Biochemist: The target is the REDY-like protein HapK from Pseudomonadota: MRIIVLLNLKPGKDEADYLKWAKETDLPTVNSLASVKNFQILKAISLLGNDGQPPYQYIEILDIANMPLFTEETRTNVMTKVAAEFNEWATPTFIITEDLSDAS

The starting minibinder has 88 residues: MTIEEVLERAVRILERVPDPNAEFFKELVEAKLERYRKSLDTPEETEENMKKAYRLVQVVAKKAPNVSEEEVRRLFDIGLRRARELLQ

Folding the sequences together gives this model.
């Protein structure tokens, strides 16, 4: 199962400081979860074939191998604190998805 | 050295690192050790958790002059070999 996270940094937040936190805390912590197969953070660069601004600065892809276990792990003290730190940086939208590429 | 001993030693390494993230990573590795002790992981999950523990220790080891990256690598080479033996 994949969760897509769409986010913009809150006003006044420094991007370099966010990226340092994401690299040193968010990426290693979430990628260490037993339920998580892979966690990626993508920086939106530009629109394809358009001069406009992307609607979100960052997109996260959370590939979860075990959703019940993920629910347990997000309730731990470590994950509660990391989630609180994330919400200080950004106002994320979490989108639960279904992979239609293997619709068997 | 056993999978349990590798993870226990990883916890001890993280205890020596003064970085605030080392406390988070120690708790994460302790959780993996506890799952292993309780036999809650499949062989595949055990190997994956060993890889994840290695990555956590690597993140802080490169910032901690009191931690040898080579010793960390040697420790986790043992742990990964033991975990892969469970996969047969």
């Amino acid at each position: 199962m994949r969760i897509i996270v769409l986010l913009n940094l809150k006003p006044g937040k420094d991007e370099a400081d966010y990226l340092k936190w994401a690299k040193e805390t968010d990426l290693p912590t979430v990628n260490s979860l037993a339920s998580v197969k892979n966690f990626q953070i993508l920086k939106a660069i530009s629109l394809l074939g358009n001069d406009g601004q992307p609607p979100y600065q960052y997109i996260e892809i959370l590939d979860i191998a075990n959703m019940p276990l993920f629910t347990e792990e997000t309730r731990t003290n470590v994950m509660t604190k990391v989630a609180a730190e994330f919400n200080e940086w950004a106002t994320p939208t979490f989108i639960i998805t279904e992979d239609l590429s293997d619709a068997s | 050295m056993t999978i349990e001993e590798v993870l226990e030693r990883a916890v001890r390494i993280l205890e020596r690192v003064p970085d605030p993230n080392a406390e988070f990573f120690k708790e994460l590795v302790e959780a993996k050790l506890e799952r292993y002790r309780k036999s809650l992981d499949t062989p595949e999950e055990t190997e994956e958790n060993m890889k994840k523990a290695y990555r956590l220790v690597q993140v802080v080891a490169k910032k901690a002059p009191n931690v040898s990256e080579e010793e960390v690598r040697r420790l986790f080479d043992i742990g990964l070999r033991r975990a892969r033996e469970l996969l047969q």

Where do they meet?

Structural biologist: Binder helices 2 and 3 lie against the target's helical stretch from Glu24 to Ser32, the loop that follows, and Val78 and Lys81 nearby. All structures and outcomes here are computed, not measured. Each candidate is compared with its parent, the best design up to that point.

Biochemist: What happens with binder Asn21 to Thr plus Leu56 to Tyr?

Structural biologist: Asn21, on helix 2, hydrogen-bonds to target Thr25 and the Glu24 backbone. Leu56, on helix 3, rests against target Pro28 and Ser32. The candidate scores below its parent and has no reliable bound arrangement. Threonine may miss asparagine's partners, or tyrosine may crowd the target helix, but their effects cannot be separated.

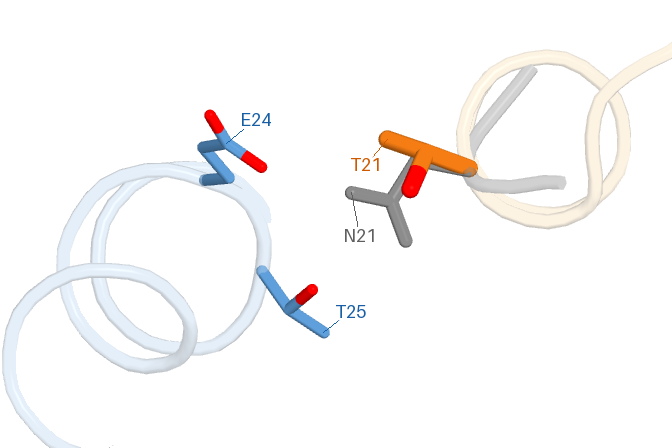
Asn21 to Thr, overlaid on the parent's pose near target Glu24 and Thr25, with the old side chain gray, the new one orange and target residues blue. These views use one predicted model apiece and draw its polar contacts as dashes; a bond that most other predictions lack is treated as absent in the text.

Biochemist: How about Leu28 to Val with Leu56 to His?

Structural biologist: Binder Leu28, on helix 2, touches target Thr29 and Val78, while Leu56 covers target Pro28 and Ser32. The pair is predicted to weaken binding. The new contacts are uncertain, though valine's shorter reach and histidine's polarity could each erode nonpolar packing.

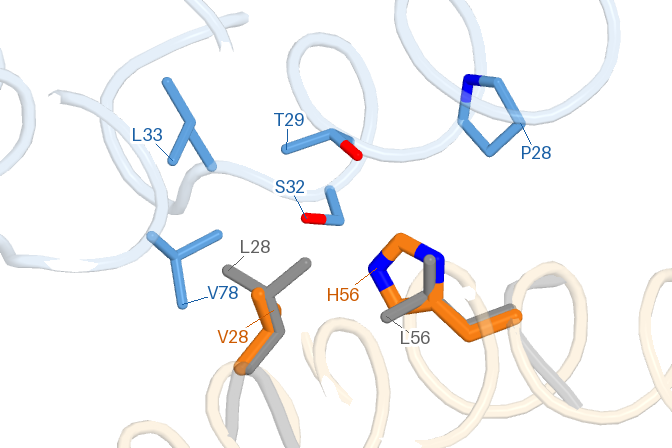
Leu28 to Val and Leu56 to His, overlaid on the parent's pose beside target Pro28, Thr29, Ser32 and Val78.

Biochemist: And Leu28 to Val paired with Lys32 to Thr?

Structural biologist: Binder Lys32, a turn along from Leu28, lies against target Ser32 and hydrogen-bonds to its backbone. This candidate also scores below the parent, with no dependable placement. Both replacements are shorter and beta-branched, which might cost reach and helix stability.

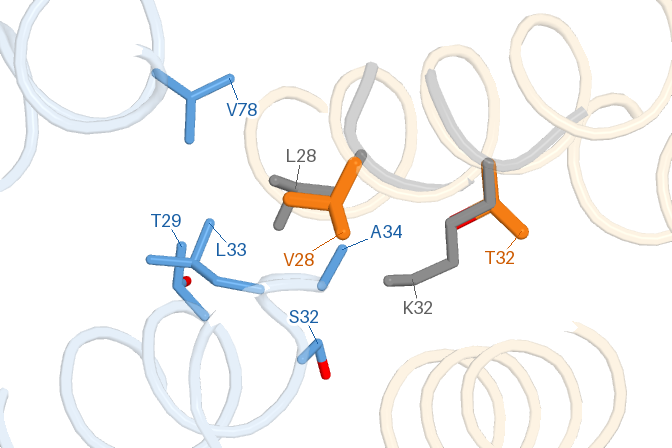
Leu28 to Val and Lys32 to Thr near target Thr29, Ser32 and Val78.

Biochemist: What about Phe24 to His and Leu56 to Phe?

Structural biologist: Binder Phe24, on helix 2, meets target Thr25 and Lys81, and Leu56 still sits on target Pro28 and Ser32. Binding is predicted to weaken, so the starting design remains the parent. Without a trustworthy pose, I can only suggest that histidine is too polar or the new phenylalanine too bulky.

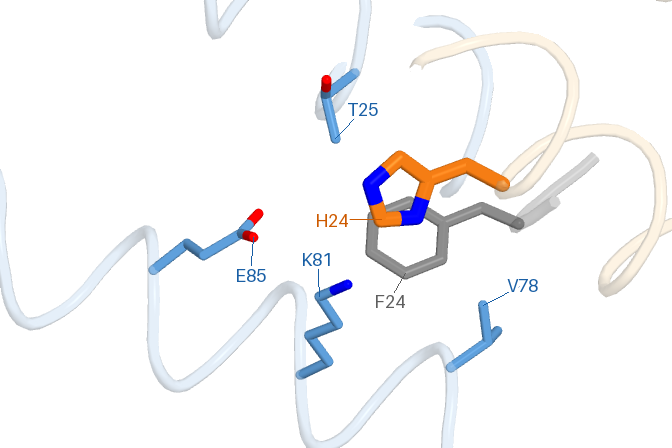
Phe24 to His beside target Thr25, Val78, Lys81 and Glu85.

Biochemist: What do Glu48 to Ile and Val59 to Leu do?

Structural biologist: Both are on binder helix 3, where Glu48 has no lasting target contact and Val59 touches target Pro28. This candidate scores far above the parent, and both swaps carry forward. Ile48 now meets target Ala34, and Leu59 stays on Pro28. Elsewhere, binder Arg35 gains a salt bridge to target Glu72, and binder Lys52 adds a hydrogen bond to the backbone of target Asn31. The extra nonpolar surface may seat the binder more snugly, though neither swap can take the credit alone.

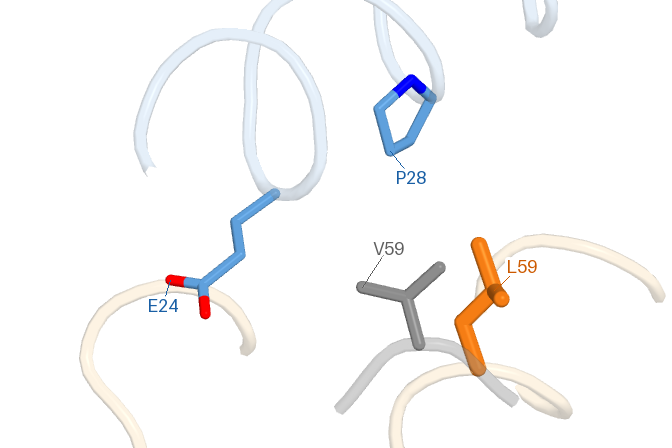
Val59 to Leu with target Glu24 and Pro28.

Biochemist: From that parent, what about Asn21 to His and Ile48 to Trp?

Structural biologist: Here Asn21 leans on target Glu24, and Ile48 on target Ala34. Together the swaps are predicted to weaken binding greatly, and no convincing complex emerges. Either ring could be too large for the space it inherits.

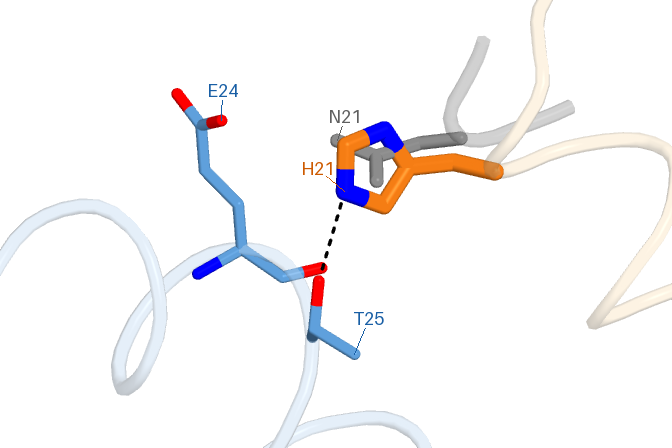
Asn21 to His next to target Glu24 and Thr25.

Biochemist: And Lys52 to Ile alone?

Structural biologist: Lys52, on binder helix 3, hydrogen-bonds to the backbone of target Asn31, Leu33 and Val36, and lies along Asn31, Ser32 and Leu33. The candidate scores far below the parent and cannot be placed reliably. Lysine's amino group suits the carbonyls exposed where a helix ends, so isoleucine probably removes an anchor.

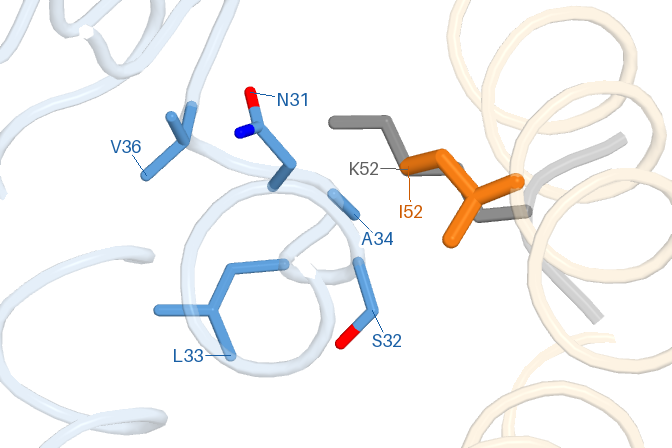
Lys52 to Ile beside target Asn31, Ser32, Leu33 and Val36.

Biochemist: What does Arg35 to Trp do?

Structural biologist: Arg35, on binder helix 2, makes the salt bridge to target Glu72. The swap is predicted to weaken binding sharply. Where the tryptophan would sit is unclear, but it cannot pair charges with glutamate, and its bulk may add to the cost.

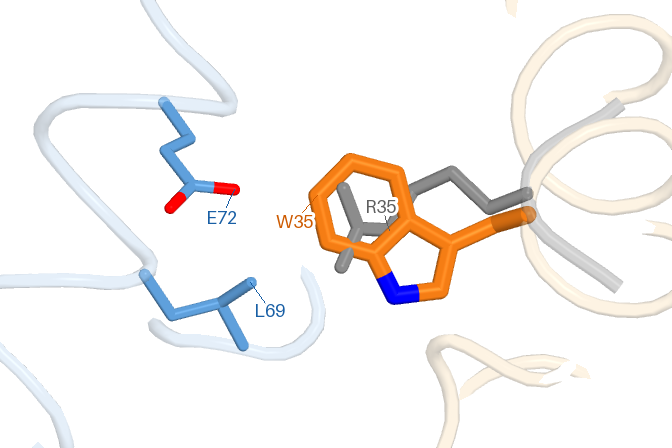
Arg35 to Trp with target Leu69 and Glu72.

Biochemist: How do Phe24 to Leu and Ser39 to Gly fare?

Structural biologist: In this parent, Phe24 touches target Thr25, Val78, Lys81 and Val82, while Ser39, in a binder loop, has no regular partner on the target. The candidate scores above the parent and replaces it. Leu24 keeps only the contact with target Thr25, and Gly39 gains none, so contacts do not explain the gain. Leucine might fit more easily, or glycine might relax the loop.

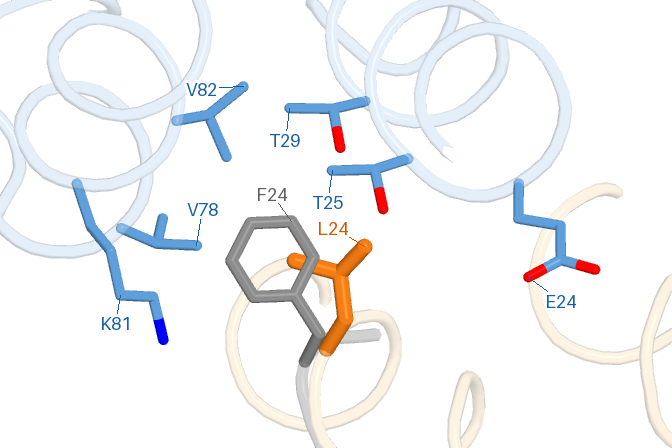
Phe24 to Leu among target Thr25, Val78, Lys81 and Val82.

Biochemist: What about Phe25 to Tyr?

Structural biologist: Phe25, on binder helix 2, lies against target Pro28. The swap is predicted to strengthen binding and is kept. Tyr25 preserves that contact and hydrogen-bonds to the backbone of target Glu24, while binder Asn21 also gains a hydrogen bond to Glu24. The hydroxyl seems to add a polar attachment without sacrificing the ring's fit against proline.

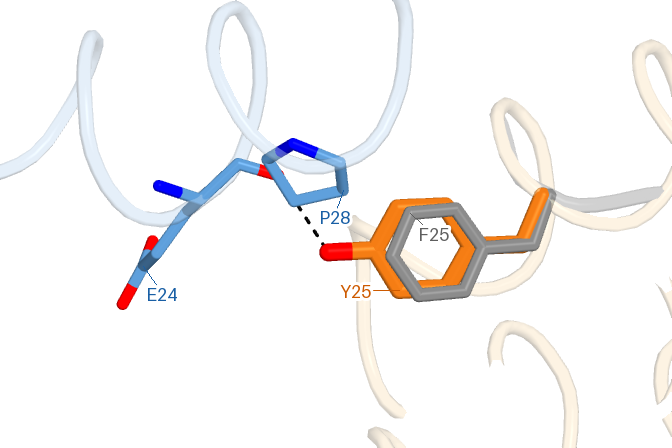
Phe25 to Tyr beside target Glu24 and Pro28.

Biochemist: With Tyr25 in place, what does Lys52 to Val do?

Structural biologist: Lys52 still bonds to the backbone of target Asn31, Leu33 and Val36. The valine candidate scores far below the parent. Val52 touches only target Ser32, and binder Leu56 loses its contact with that serine. Valine is short and has no side-chain donor, which likely accounts for the drop.

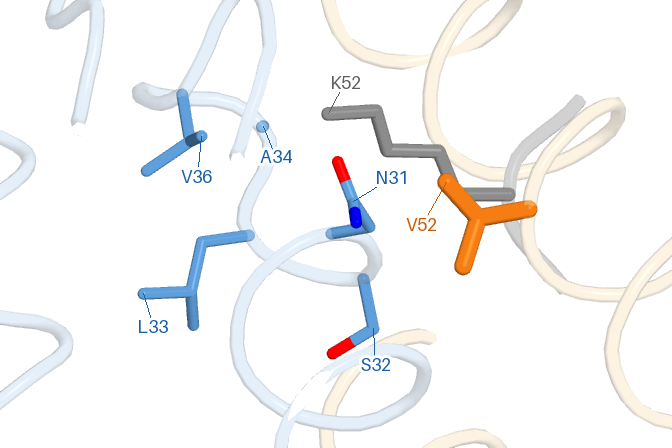
Lys52 to Val near target Asn31, Ser32, Leu33 and Val36.

Biochemist: And Lys52 to Ile in this same parent?

Structural biologist: It replaces the same backbone-bonding lysine, and binding is again predicted to weaken greatly. Ile52 reaches only target Ser32, which binder Leu56 no longer touches, and binder Asn21 and Tyr25 lose their hydrogen bonds to target Glu24. That suggests the lysine helps align even distant parts of the interface.

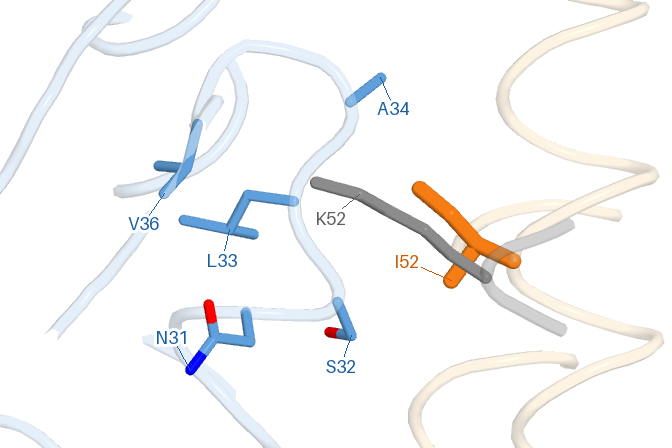
Lys52 to Ile with target Asn31 through Ala34 and Val36.

Biochemist: What happens with Ala53 to Asp?

Structural biologist: Ala53, on binder helix 3, makes no consistent contact with the target. The candidate scores far below the parent. Asp53 makes none either, yet the interface shifts: binder Leu28 leaves target Val78 and meets Pro28 and Ser32, and binder Tyr25 leans onto target Glu24. Binder Arg35 loses target Glu72, and binder Glu45 loses target Leu69. Perhaps the added charge disturbs the binder's own helix packing and alters how it sits.

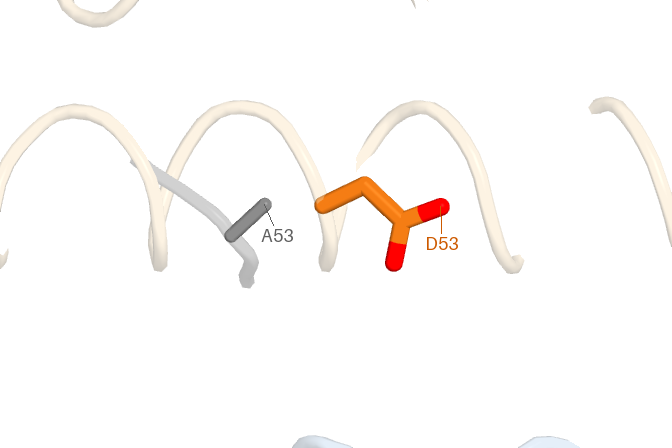
Ala53 to Asp, with the parent binder overlaid on the candidate's pose.

Biochemist: How about Glu45 to Phe?

Structural biologist: Glu45, on binder helix 3, rests against target Leu69. This swap is predicted to weaken binding. Phe45 keeps that contact and adds target Ala34 and Asn66, so the contacts offer no clear explanation. Glutamate's charge or tolerance of water may suit this position better.

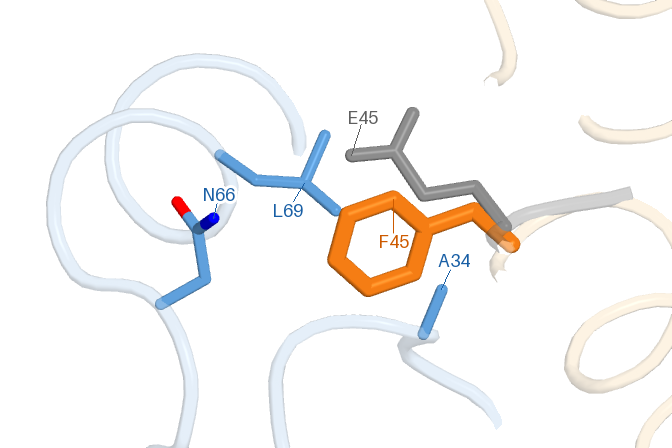
Glu45 to Phe beside target Ala34, Asn66 and Leu69.

Biochemist: And Leu28 to Arg?

Structural biologist: Binder Leu28 spans target Thr29 and Val78. With arginine, the candidate scores far below the parent, and its position on the target is unresolved. Burying a long, charged side chain against that largely nonpolar patch is probably costly.

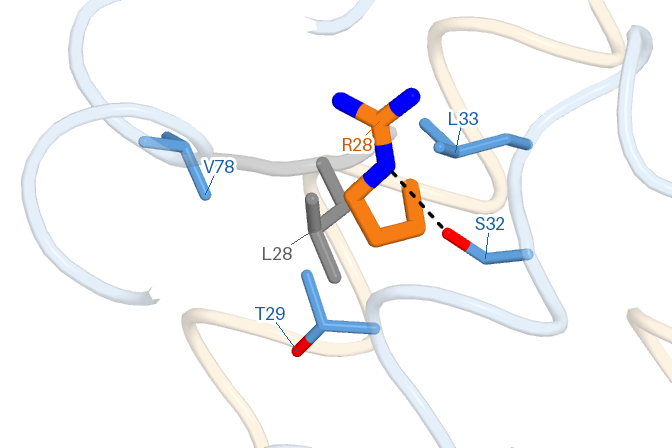
Leu28 to Arg near target Thr29, Ser32, Leu33 and Val78.

Biochemist: What does Lys32 to Ser do?

Structural biologist: Binder Lys32 lies along target Ser32 and bonds to its backbone. The swap is predicted to weaken binding substantially. The new serine holds no stable target contact, and binder Arg35, Glu45 and Ile48 lose target Glu72, Leu69 and Ala34, respectively. Serine, like the earlier threonine, is probably too short to stand in for lysine.

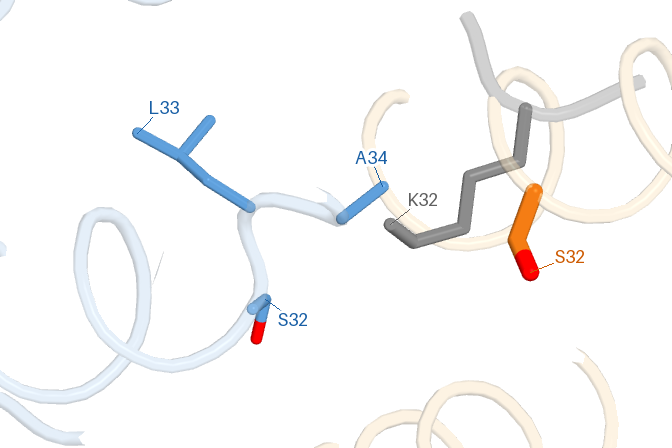
Binder Lys32 to Ser beside target Ser32, Leu33 and Ala34.

Biochemist: Which design is best overall?

Structural biologist: It carries Phe24 to Leu, Phe25 to Tyr, Ser39 to Gly, Glu48 to Ile and Val59 to Leu. It scores far above the start, and its interface is predicted with confidence. Its sequence is: MTIEEVLERAVRILERVPDPNAELYKELVEAKLERYRKGLDTPEETEINMKKAYRLVQLVAKKAPNVSEEEVRRLFDIGLRRARELLQ

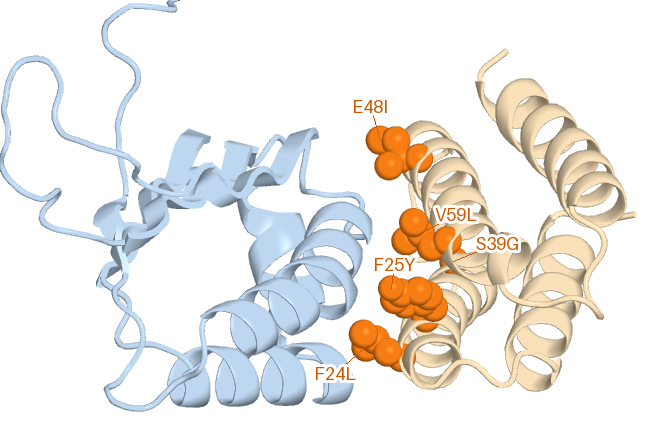
The whole final complex, with the target pale blue, the binder pale orange and side chains that differ from the start as orange spheres.

Biochemist: So what does this target want from a binder?

Structural biologist: The predictions favor side chains that can reach its backbone and donate hydrogen bonds: binder Lys52 at target Asn31, Leu33 and Val36, binder Lys32 at target Ser32, and binder Tyr25 at target Glu24. They also favor a positive charge at binder position 35, opposite target Glu72. Single swaps support each of these.

Around them, the favored design uses medium-sized aliphatic side chains: Leu28 on target Thr29 and Val78, Leu56 and Leu59 on target Pro28, Ile48 on target Ala34, and Leu24 on target Thr25. Apart from Leu28, the evidence for these comes only from paired swaps, as it does for keeping binder Asn21.

On the binder, the predictions argue against shortening either lysine, putting arginine at 28 or aspartate at 53, and placing large aromatic rings at 35 or 45, and possibly at 48 or 56. Touching more of the target does not by itself improve predicted binding, so reach and chemistry should match the patch each side chain faces.